Refining a nanobody against polyhydroxyalkanoic acid synthase

The target, polyhydroxyalkanoic acid synthase from Rhodospirillales (possibly just one domain of it): MPKPLTLSIPHSLGRAEARRRLVDGMGEARARLSALSASVEESWTGDRLEFRVVALAQTIAGHIDVLDDSVEMEVRLPWALALLADRIRSKVTRQGTLMLEKK

The starting binder, a nanobody of 121 residues: QVQLVESGGGLVQAGGSLRLSCTASGYTDGIYLTAWYRQAPGKERELVAAIIRNGKSNYADSVKGRFTISRDNTKNTVSLQMDSLKPEDTAVYYCNAFTLDDDPILLAAFWGQGTQVTVSS

Here is the predicted structure of the unmutated complex.
Amino acid sequence: MPKPLTLSIPHSLGRAEARRRLVDGMGEARARLSALSASVEESWTGDRLEFRVVALAQTIAGHIDVLDDSVEMEVRLPWALALLADRIRSKVTRQGTLMLEKK
Amino acid sequence: QVQLVESGGGLVQAGGSLRLSCTASGYTDGIYLTAWYRQAPGKERELVAAIIRNGKSNYADSVKGRFTISRDNTKNTVSLQMDSLKPEDTAVYYCNAFTLDDDPILLAAFWGQGTQVTVSS
């Protein structure tokens, strides 16, 4: 099995605002995934979001932890997408950094 | 927009070989991963092989050692060489491309119409 993709995105928003922005961003992501007839499951337990996306006979699953000064993320990629782990890490880190910029 | 066209399917006896081709047209610069899927009647579609832009590839366990995915950048073509074919390889084979653009999401995908592979005993 490929090892999980892990990443950490620092922020200075505080936990509540970071979580609010994450919820908004996930709404946008779900809308875009609908074009692939994707099954998207999400559930919050405290400040941890568990997610599971099934599309094209492939499953992407993981969790996001919202902390006071960072967002910590683990993504388990199917074996084909694991070939792109570095690029996925780069894009998610970039998009997450932009989302969590101070304001 | 990306269009994918598969070719190379057909009827072959067990132990034989076929080479499938998938040619991409349109704006192909955004394609980072190309994959072959297959679907036998009454079964779920399964991922068979994948290759990324830099040539790295991976395979389903059921085809390792028998199938080889390769990329020809000069023709925007990804091929699947299928050797030592077995009746259980009989399926419609689909080419799939994933794009990774700033505006579209990672899961933007394009499919060909499929090509039939039939392996007789």
């Amino acid at each position: 099995m490929p090892k999980p993709l892990t990443l950490s995105i620092p922020h200075s928003l505080g936990r509540a605002e970071a979580r609010r922005r994450l919820v908004d961003g996930m709404g946008e992501a779900r809308a875009r995934l609908s074009a692939l007839s994707a099954s998207v499951e999400e559930s919050w337990t405290g400040d941890r979001l568990e997610f599971r996306v099934v599309a094209l006979a492939q499953t992407i699953a993981g969790h996001i932890d919202v902390l006071d000064d960072s967002v910590e993320m683990e993504v388990r990629l199917p074996w084909a997408l694991a070939l792109l782990a570095d690029r996925i890490r780069s894009k998610v880190t970039r998009q997450g950094t932009l989302m969590l910029e101070k304001k | 927009q990306v269009q994918l066209v598969e070719s190379g399917g057909g009827l072959v006896q067990a132990g034989g070989s076929l080479r499938l081709s998938c040619t991409a047209s349109g704006y192909t610069d955004g394609i980072y991963l190309t994959a072959w899927y297959r679907q036998a009647p009454g079964k779920e579609r399964e991922l068979v092989a994948a290759i990324i832009r830099n040539g790295k590839s991976n395979y389903a366990d059921s085809v390792k050692g028998r199938f080889t995915i390769s990329r020809d950048n000069t023709k925007n073509t990804v091929s699947l060489q299928m050797d030592s074919l077995k009746p259980e390889d009989t399926a419609v084979y689909y080419c799939n491309a994933f794009t990774l653009d700033d505006d579209p999401i990672l899961l933007a995908a394009f499919w060909g119409q499929g090509t039939q592979v039939t392996v007789s005993s």

The site on the target is mostly helical. One stretch supplies Arg32, Leu33, Ala35 and Leu36, while another runs from Trp79, Ala80, Leu83 and Leu84 through Arg87, Ile88 and Lys91 to Arg94 and Gln95. Leu56 and Ala57 lie in a loop, and Gln58 in a strand. The nanobody meets this surface with its three variable loops, CDR1, CDR2 and CDR3, and with part of its framework.

Nothing here is measured: all structures and all effects on binding are a model's predictions. Residues are numbered sequentially along each chain, rather than by an antibody scheme. Every swap is in the binder, and each mutant is made from the running best and compared with it.

1. Q: I'm tempted to drop Tyr32Glu, in CDR1, from the panel. Would that mean missing a better binder?
A: Yes, keep it; it is predicted to bind better. The tyrosine rests against the target's Leu84 and Arg87 and hydrogen-bonds to the arginine. Glutamate still touches both, but now forms a salt bridge with Arg87. Pairing opposite charges probably outweighs the loss of the ring and of a contact between the binder's Leu100 and the same arginine. This mutant becomes the running best.

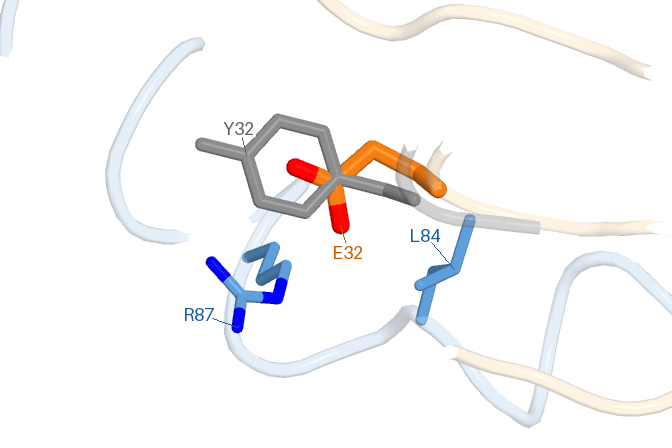
Tyr32Glu beside the target's Leu84 and Arg87, with the old side chain in gray, the new one in orange and target residues in blue. Throughout, dashed lines are the polar contacts of just the one model drawn; the text follows the consensus of the predictions, so the two can differ.

2. Q: Verdict on Ala50Tyr, in CDR2?
A: Strongly detrimental, by prediction. Alanine sits against the target's Ala80. Tyrosine reaches Trp79 and Leu83 as well and hydrogen-bonds to the backbone of Trp79. The binder's Ala60 also picks up Trp79, while its Leu33 loses the target's Ala80. The added contacts do not explain so large a decline, though the ring may be too bulky for the space. Ala50 stays.

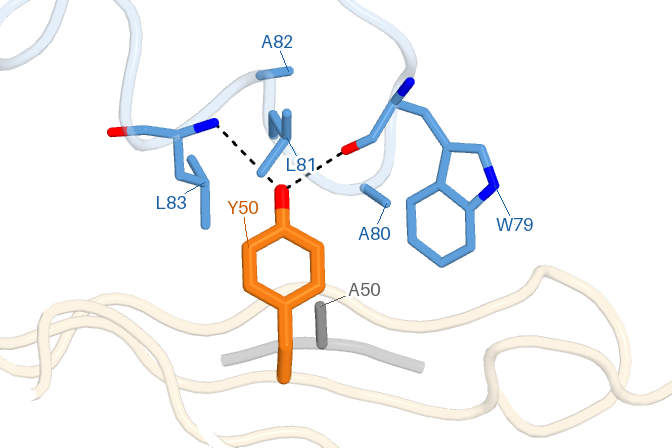
Ala50Tyr with the target's Trp79, Ala80, Leu81, Ala82 and Leu83.

3. Q: True or false: Glu32Ile+Ser57Met, in CDR1 and CDR2, would boost the binder's affinity for the target.
A: False; predicted affinity falls sharply. The model cannot place this mutant on the target with confidence, so its contacts are unknown. Isoleucine has no charge with which to replace the salt bridge from Glu32 to the target's Arg87, whereas Ser57 only grazes the target's Leu83. That makes position 32 the likelier culprit, but the swaps come together and neither can be blamed alone. Both are discarded.

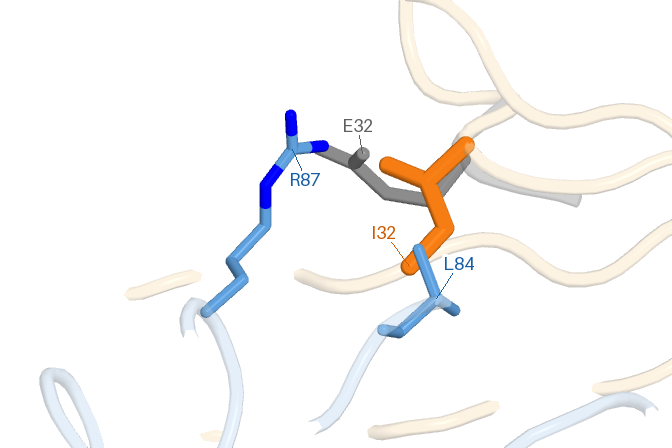
Glu32Ile with the target's Leu84 and Arg87.

4. Q: I'm tempted to drop Asn58Phe+Tyr59Leu, both in CDR2. Would that mean missing a better binder?
A: No, drop it; predicted binding declines. Phenylalanine lies against the target's Trp79 and Leu83, just as asparagine does, and Leu59 gives up the tyrosine's faint touch on Trp79. The binder's Leu33 and Ile105 gain some packing, but hydrogen bonds disappear from its Tyr37 to the backbone of the target's Leu56, and from its Asp101 backbone to the target's Lys91. Either swap might be shifting the fit.

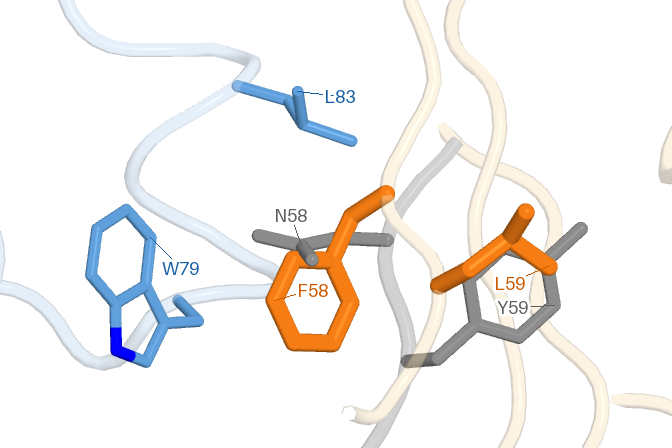
Asn58Phe+Tyr59Leu with the target's Trp79 and Leu83.

5. Q: Verdict on Asn58Gly, in CDR2?
A: Beneficial, the model predicts. Without a side chain, position 58 only brushes the target's Trp79 and Leu83, against which asparagine rests. The binder's Ala50 trades the target's Ala80 for Trp79, and the backbone hydrogen bond from its Asp101 to the target's Lys91 is lost. The contacts alone do not account for the gain; perhaps glycine leaves the tryptophan more room to settle. Gly58 joins the running best.

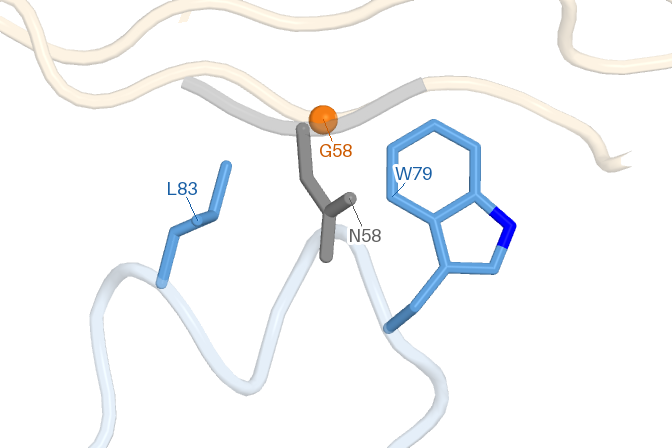
Asn58Gly with the target's Trp79 and Leu83.

6. Q: True or false: Gly58Gln+Tyr59Arg, both in CDR2, would boost affinity.
A: False; computed affinity goes down. Glutamine restores fuller contact with the target's Trp79 and Leu83, and arginine skims Trp79 much as tyrosine does. However, the binder's Ala50 no longer meets that tryptophan. This fits the idea that a side chain at position 58 gets in the way, although the swap at 59 could also be responsible. Neither is kept.

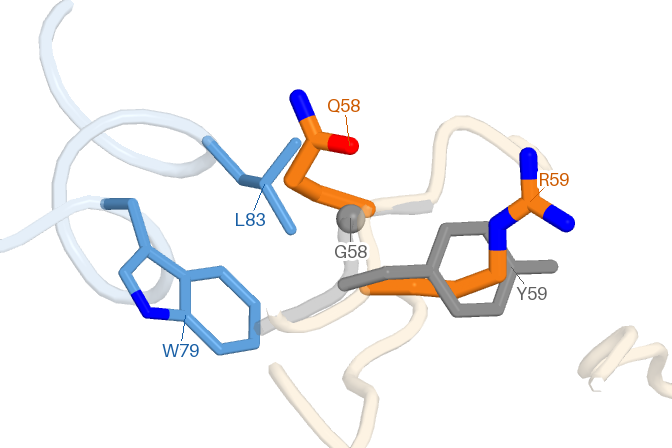
Gly58Gln+Tyr59Arg with the target's Trp79 and Leu83.

7. Q: Suppose I drop Leu100Asn, in CDR3, from the panel. Would I miss a better binder?
A: No; binding is expected to weaken. Leucine leans on the target's Lys91, and asparagine hydrogen-bonds to it instead. The binder's Asp103 gains a salt bridge with the target's Arg32, but its Asp102 loses the one with Lys91. Its Glu32 and Leu33 also slip off the target's Leu84 and Ala80, respectively. A short polar group seems a poor substitute for a nonpolar one beside the lysine's hydrocarbon stem.

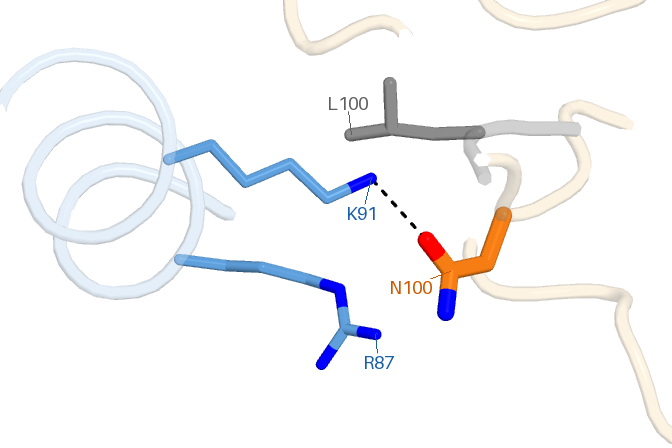
Leu100Asn with the target's Arg87 and Lys91.

8. Q: Verdict on Ala109Pro, in CDR3?
A: Detrimental in the model. Both residues sit against the target's Leu56, so the differences lie elsewhere. The binder's Leu100 gains contact with the target's Arg87 while its Glu32 stops packing there, and its Ile105 loses both a backbone hydrogen bond to the target's Arg32 and contact with Gln95. Proline restricts the backbone and may bend the loop into a less suitable shape. Ala109 stays.

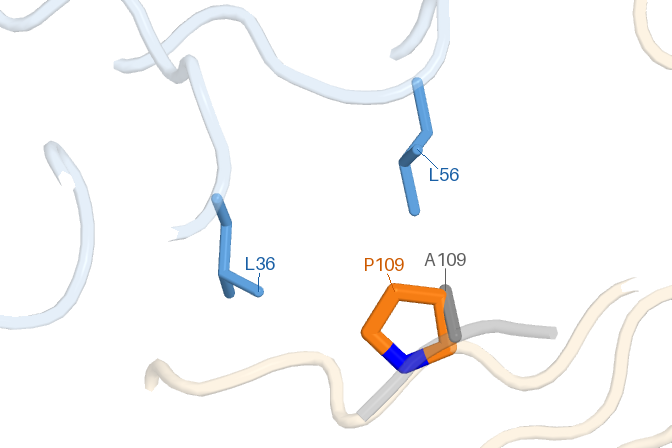
Ala109Pro with the target's Leu36 and Leu56.

9. Q: True or false: Ala50Val+Lys56Arg, both in CDR2, would boost affinity.
A: False; predicted affinity stays about level. Valine keeps alanine's contact with the target's Trp79 and adds Ala80, while arginine lies along the target's Leu83 as lysine does. The binder's Glu32 loses the target's Leu84, and its Leu33 loses Ala80. Gains and losses may cancel, and in this pairing position 50 appears to tolerate a modest increase in size. The running best is unchanged.

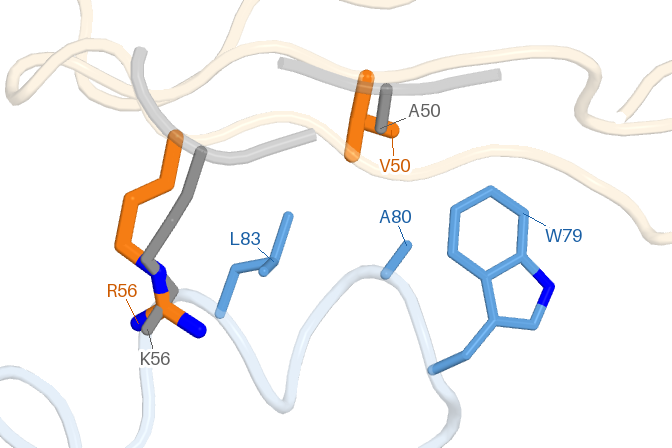
Ala50Val+Lys56Arg with the target's Trp79, Ala80 and Leu83.

10. Q: I'm tempted to drop Ser57Phe, in CDR2. Would that mean missing a better binder?
A: No, it is predicted to bind about the same. Serine and phenylalanine alike make only glancing contact with the target's Leu83, and no other contact changes. The large ring apparently finds nothing to bury itself against. Its being tolerated also points further toward Glu32Ile as the trouble in mutant 3. Ser57 remains in the running best.

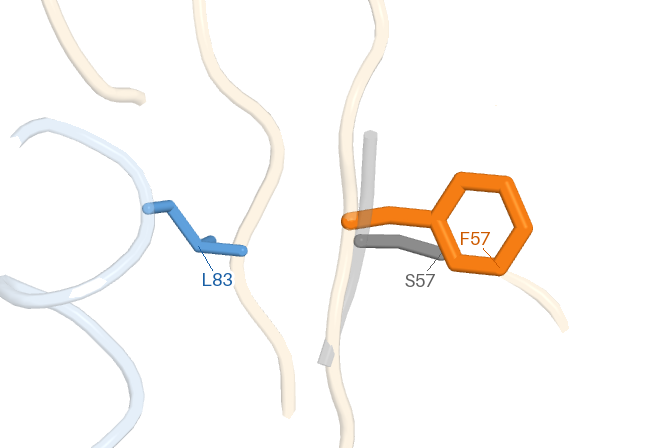
Ser57Phe with the target's Leu83.

11. Q: Verdict on Leu100Met, in CDR3?
A: Beneficial, by prediction. Leucine touches the target's Lys91, whereas methionine spans both Arg87 and Lys91. The binder's Phe98 also gains the target's Leu36 and Leu84, though the backbone hydrogen bond from its Ile105 to the target's Arg32 goes. Set beside the asparagine result, this suggests that a long, flexible, nonpolar side chain suits the stems of these basic residues. Met100 is carried forward.

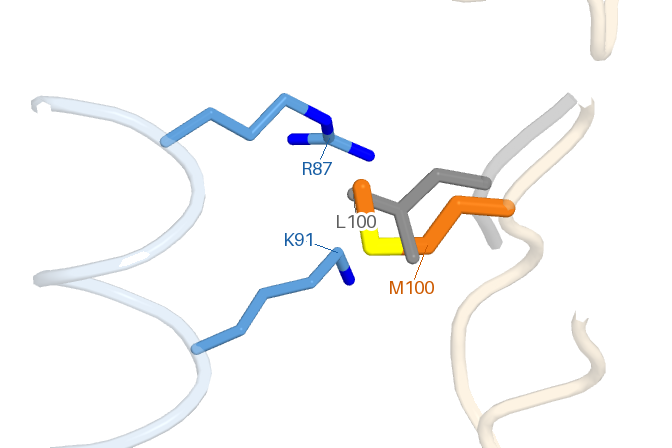
Leu100Met with the target's Arg87 and Lys91.

12. Q: True or false: Leu107Pro, in CDR3, would boost affinity.
A: False; modelled affinity hardly moves. Proline takes over leucine's contact with the target's Leu36. The binder's Met100, Pro104 and Ile105 gain the target's Ile88, Arg32 and Val92, respectively, but its Phe98 loses Leu36 and its Asp102 loses a salt bridge with Arg87. The loop seems to exchange one set of contacts for another of similar worth. Leu107 stays.

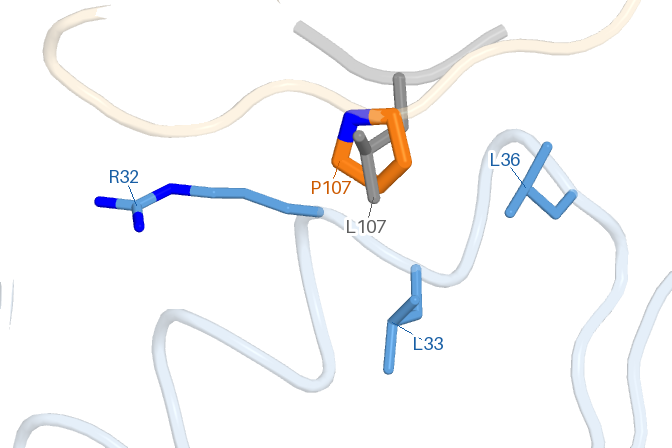
Leu107Pro with the target's Arg32, Leu33 and Leu36.

13. Q: I'm tempted to drop Ser57Gly+Ile105Asn, in CDR2 and CDR3. Would that mean missing a better binder?
A: Yes, keep it; predicted binding improves. Glycine, like serine, scarcely meets the target's Leu83. Isoleucine rests on the target's Gln95, whereas asparagine hydrogen-bonds to Gln95 and Lys91, lies against Arg32 and makes a backbone hydrogen bond to it. The backbones of the binder's Met100 and Asp101 gain hydrogen bonds to the target's Arg87 and Lys91, respectively, while its Asp103 loses a salt bridge with Arg94. An amide plausibly suits this polar patch, but the credit belongs to the pair, and both swaps enter the running best.

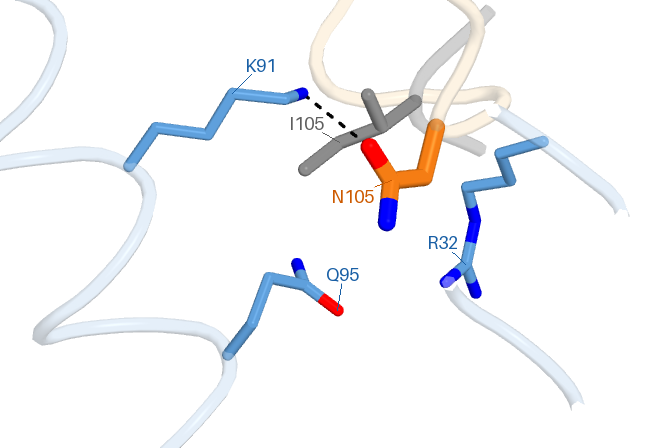
Ile105Asn with the target's Arg32, Lys91 and Gln95.

14. Q: Verdict on Arg53Ser, in CDR2?
A: Neutral in the prediction. Neither arginine nor serine keeps up any contact with the target, and the rest of the interface is unchanged. Removing a positive charge might seem useful against a site rich in arginine and lysine, but this one is presumably too far away to matter. The swap is not adopted.

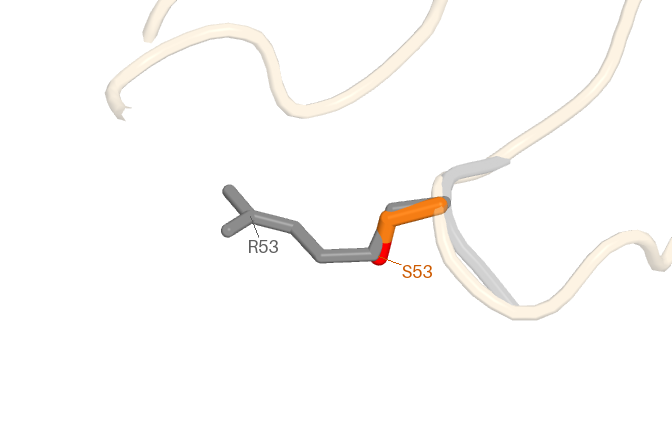
Arg53Ser, with no target residue near enough to be drawn.

15. Q: True or false: Phe98Ile+Asp102Asn, both in CDR3, would boost affinity.
A: False; affinity is expected to fall. Phenylalanine nestles against the target's Leu36 and Leu84, while the smaller isoleucine merely brushes Leu81. Aspartate forms salt bridges with the target's Arg87 and Lys91, while neutral asparagine only grazes Lys91. Hydrogen bonds also vanish from the binder's Met100 backbone to Arg87 and from its Asn105 to the target's Gln95, and its Leu107 leaves Leu36. Lost packing, lost charge or both could be at fault. Neither swap is kept.

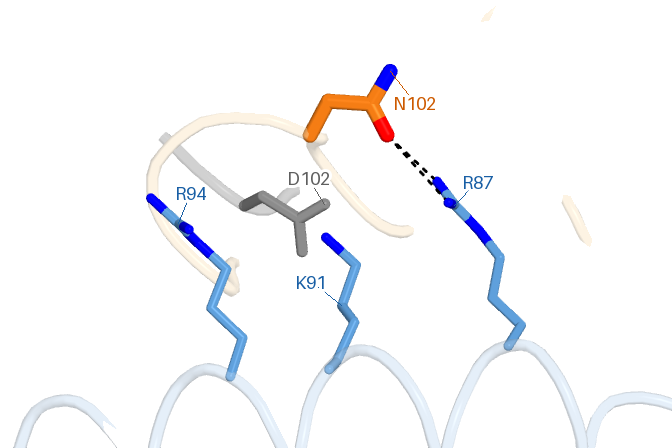
Asp102Asn with the target's Arg87, Lys91 and Arg94.

16. Q: Suppose I drop Asp102Pro, in CDR3, from the panel. Would I miss a better binder?
A: No, drop it; computed binding declines. The salt bridges to the target's Arg87 and Lys91 give way to a faint touch on Lys91. As in the previous mutant, the binder's Met100 and Asn105 lose their hydrogen bonds to the target's Arg87 and Gln95. The shared pattern suggests that the aspartate's charge helps hold the loop in place, although proline's stiffness may add to the cost.

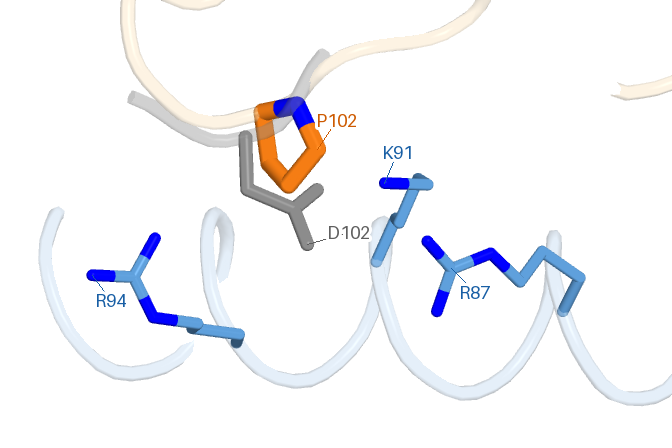
Asp102Pro with the target's Arg87, Lys91 and Arg94.

17. Q: Verdict on Asn105Ser, in CDR3?
A: Detrimental, the model predicts. Asparagine engages the target's Arg32, Lys91 and Gln95, but serine holds on to none of them, and the binder's Asp102 also loses its salt bridge with Lys91. Polarity alone appears insufficient: serine probably lacks the reach of the amide, which can also donate and accept hydrogen bonds through separate atoms. Asn105 stays.

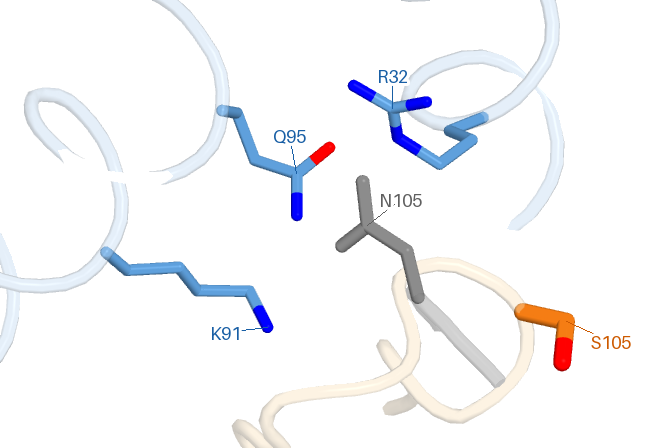
Asn105Ser with the target's Arg32, Lys91 and Gln95.

18. Q: True or false: Ile52Lys, in CDR2, would boost affinity.
A: False; predicted affinity stays about level. Lysine keeps isoleucine's contacts with the target's Leu83 and Leu84 and adds a hydrogen bond to the backbone of Leu83. Its hydrocarbon stem can probably stand in for isoleucine, while the new bond may only repay the cost of bringing a charge to a greasy patch. Ile52 is retained.

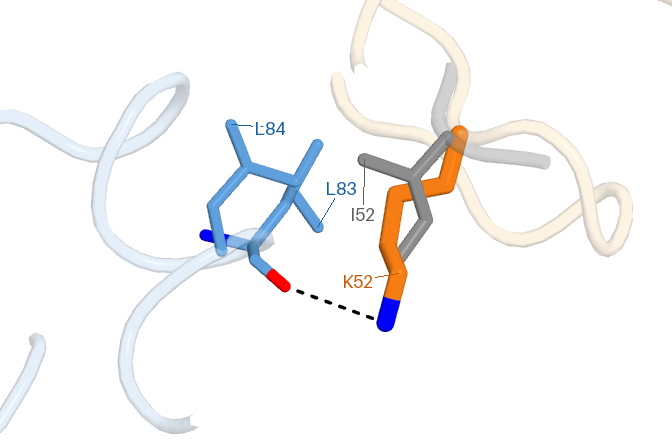
Ile52Lys with the target's Leu83 and Leu84.

19. Q: I'm tempted to drop Tyr59Val+Ala109Gly, in CDR2 and CDR3. Would that mean missing a better binder?
A: No, drop it; modelled binding declines. Valine skims the target's Trp79 as tyrosine does, but glycine gives up alanine's contact with the target's Leu56. The binder's Asn105 also stops packing against the target's Arg32 and loses its hydrogen bond to Gln95. Losing a methyl group and loosening the loop could explain this, yet every mutant altered at position 59 fares worse, so the blame cannot be assigned.

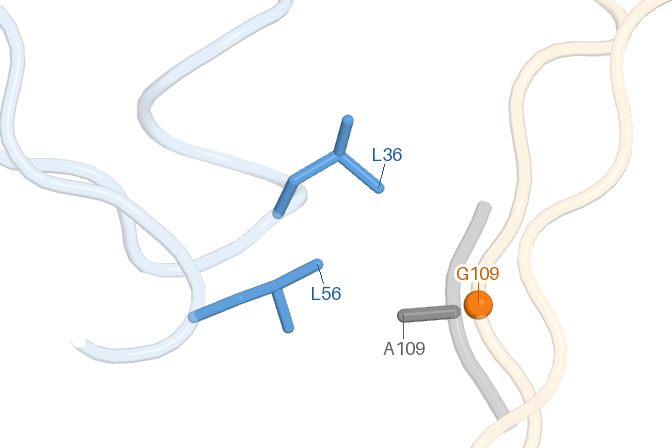
Ala109Gly with the target's Leu36 and Leu56.

The overall best is mutant 13, which carries Tyr32Glu+Ser57Gly+Asn58Gly+Leu100Met+Ile105Asn. It is predicted to bind far better than the starting nanobody, and the model is confident of its interface.

Its sequence: QVQLVESGGGLVQAGGSLRLSCTASGYTDGIELTAWYRQAPGKERELVAAIIRNGKGGYADSVKGRFTISRDNTKNTVSLQMDSLKPEDTAVYYCNAFTMDDDPNLLAAFWGQGTQVTVSS

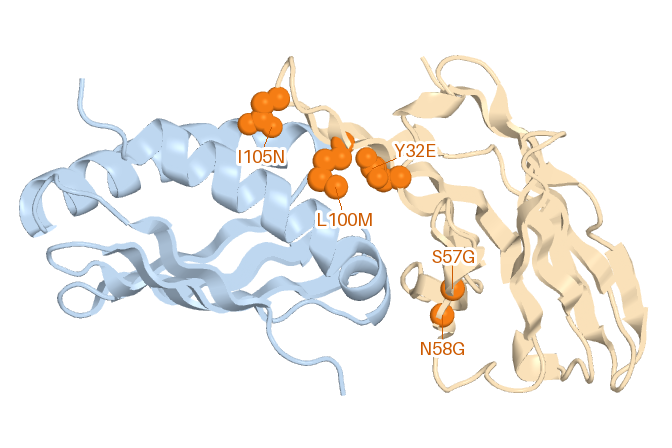
The whole final complex, with the target in pale blue, the binder in pale orange and the side chains that differ from the start as orange spheres.

What does this target want from a binder? Around its Arg87 and Lys91, the predictions favor negative charge together with nonpolar cover: glutamate at binder position 32, aspartate at 102 and methionine at 100. At 105 they favor asparagine, which links the target's Arg32, Lys91 and Gln95, over the shorter serine.

Nonpolar contacts carry much of the rest. The binder's Leu33 and Ile52 cover the target's helix around Ala80, Leu83 and Leu84, its Phe98 and Leu107 meet the target's Leu36, and its Ala109 and framework Tyr37 and Trp111 meet the target's Leu56. Framework Leu47 lies against the target's Gln58 and Trp79. Beside that tryptophan, the predictions favor small binder residues, with glycine at 58 and alanine at 50. Positions 53 and 57 appear forgiving, and lysine at 52 and proline at 107 are tolerated without gain.

The predictions argue against tyrosine at binder position 50, asparagine at 100, and proline at 102 or 109. They also suggest caution in removing the acid at 32 or replacing Phe98 or Tyr59, though that evidence comes only from paired swaps. Extra contacts alone do not ensure better predicted binding, so judge each swap by what it does to the whole interface.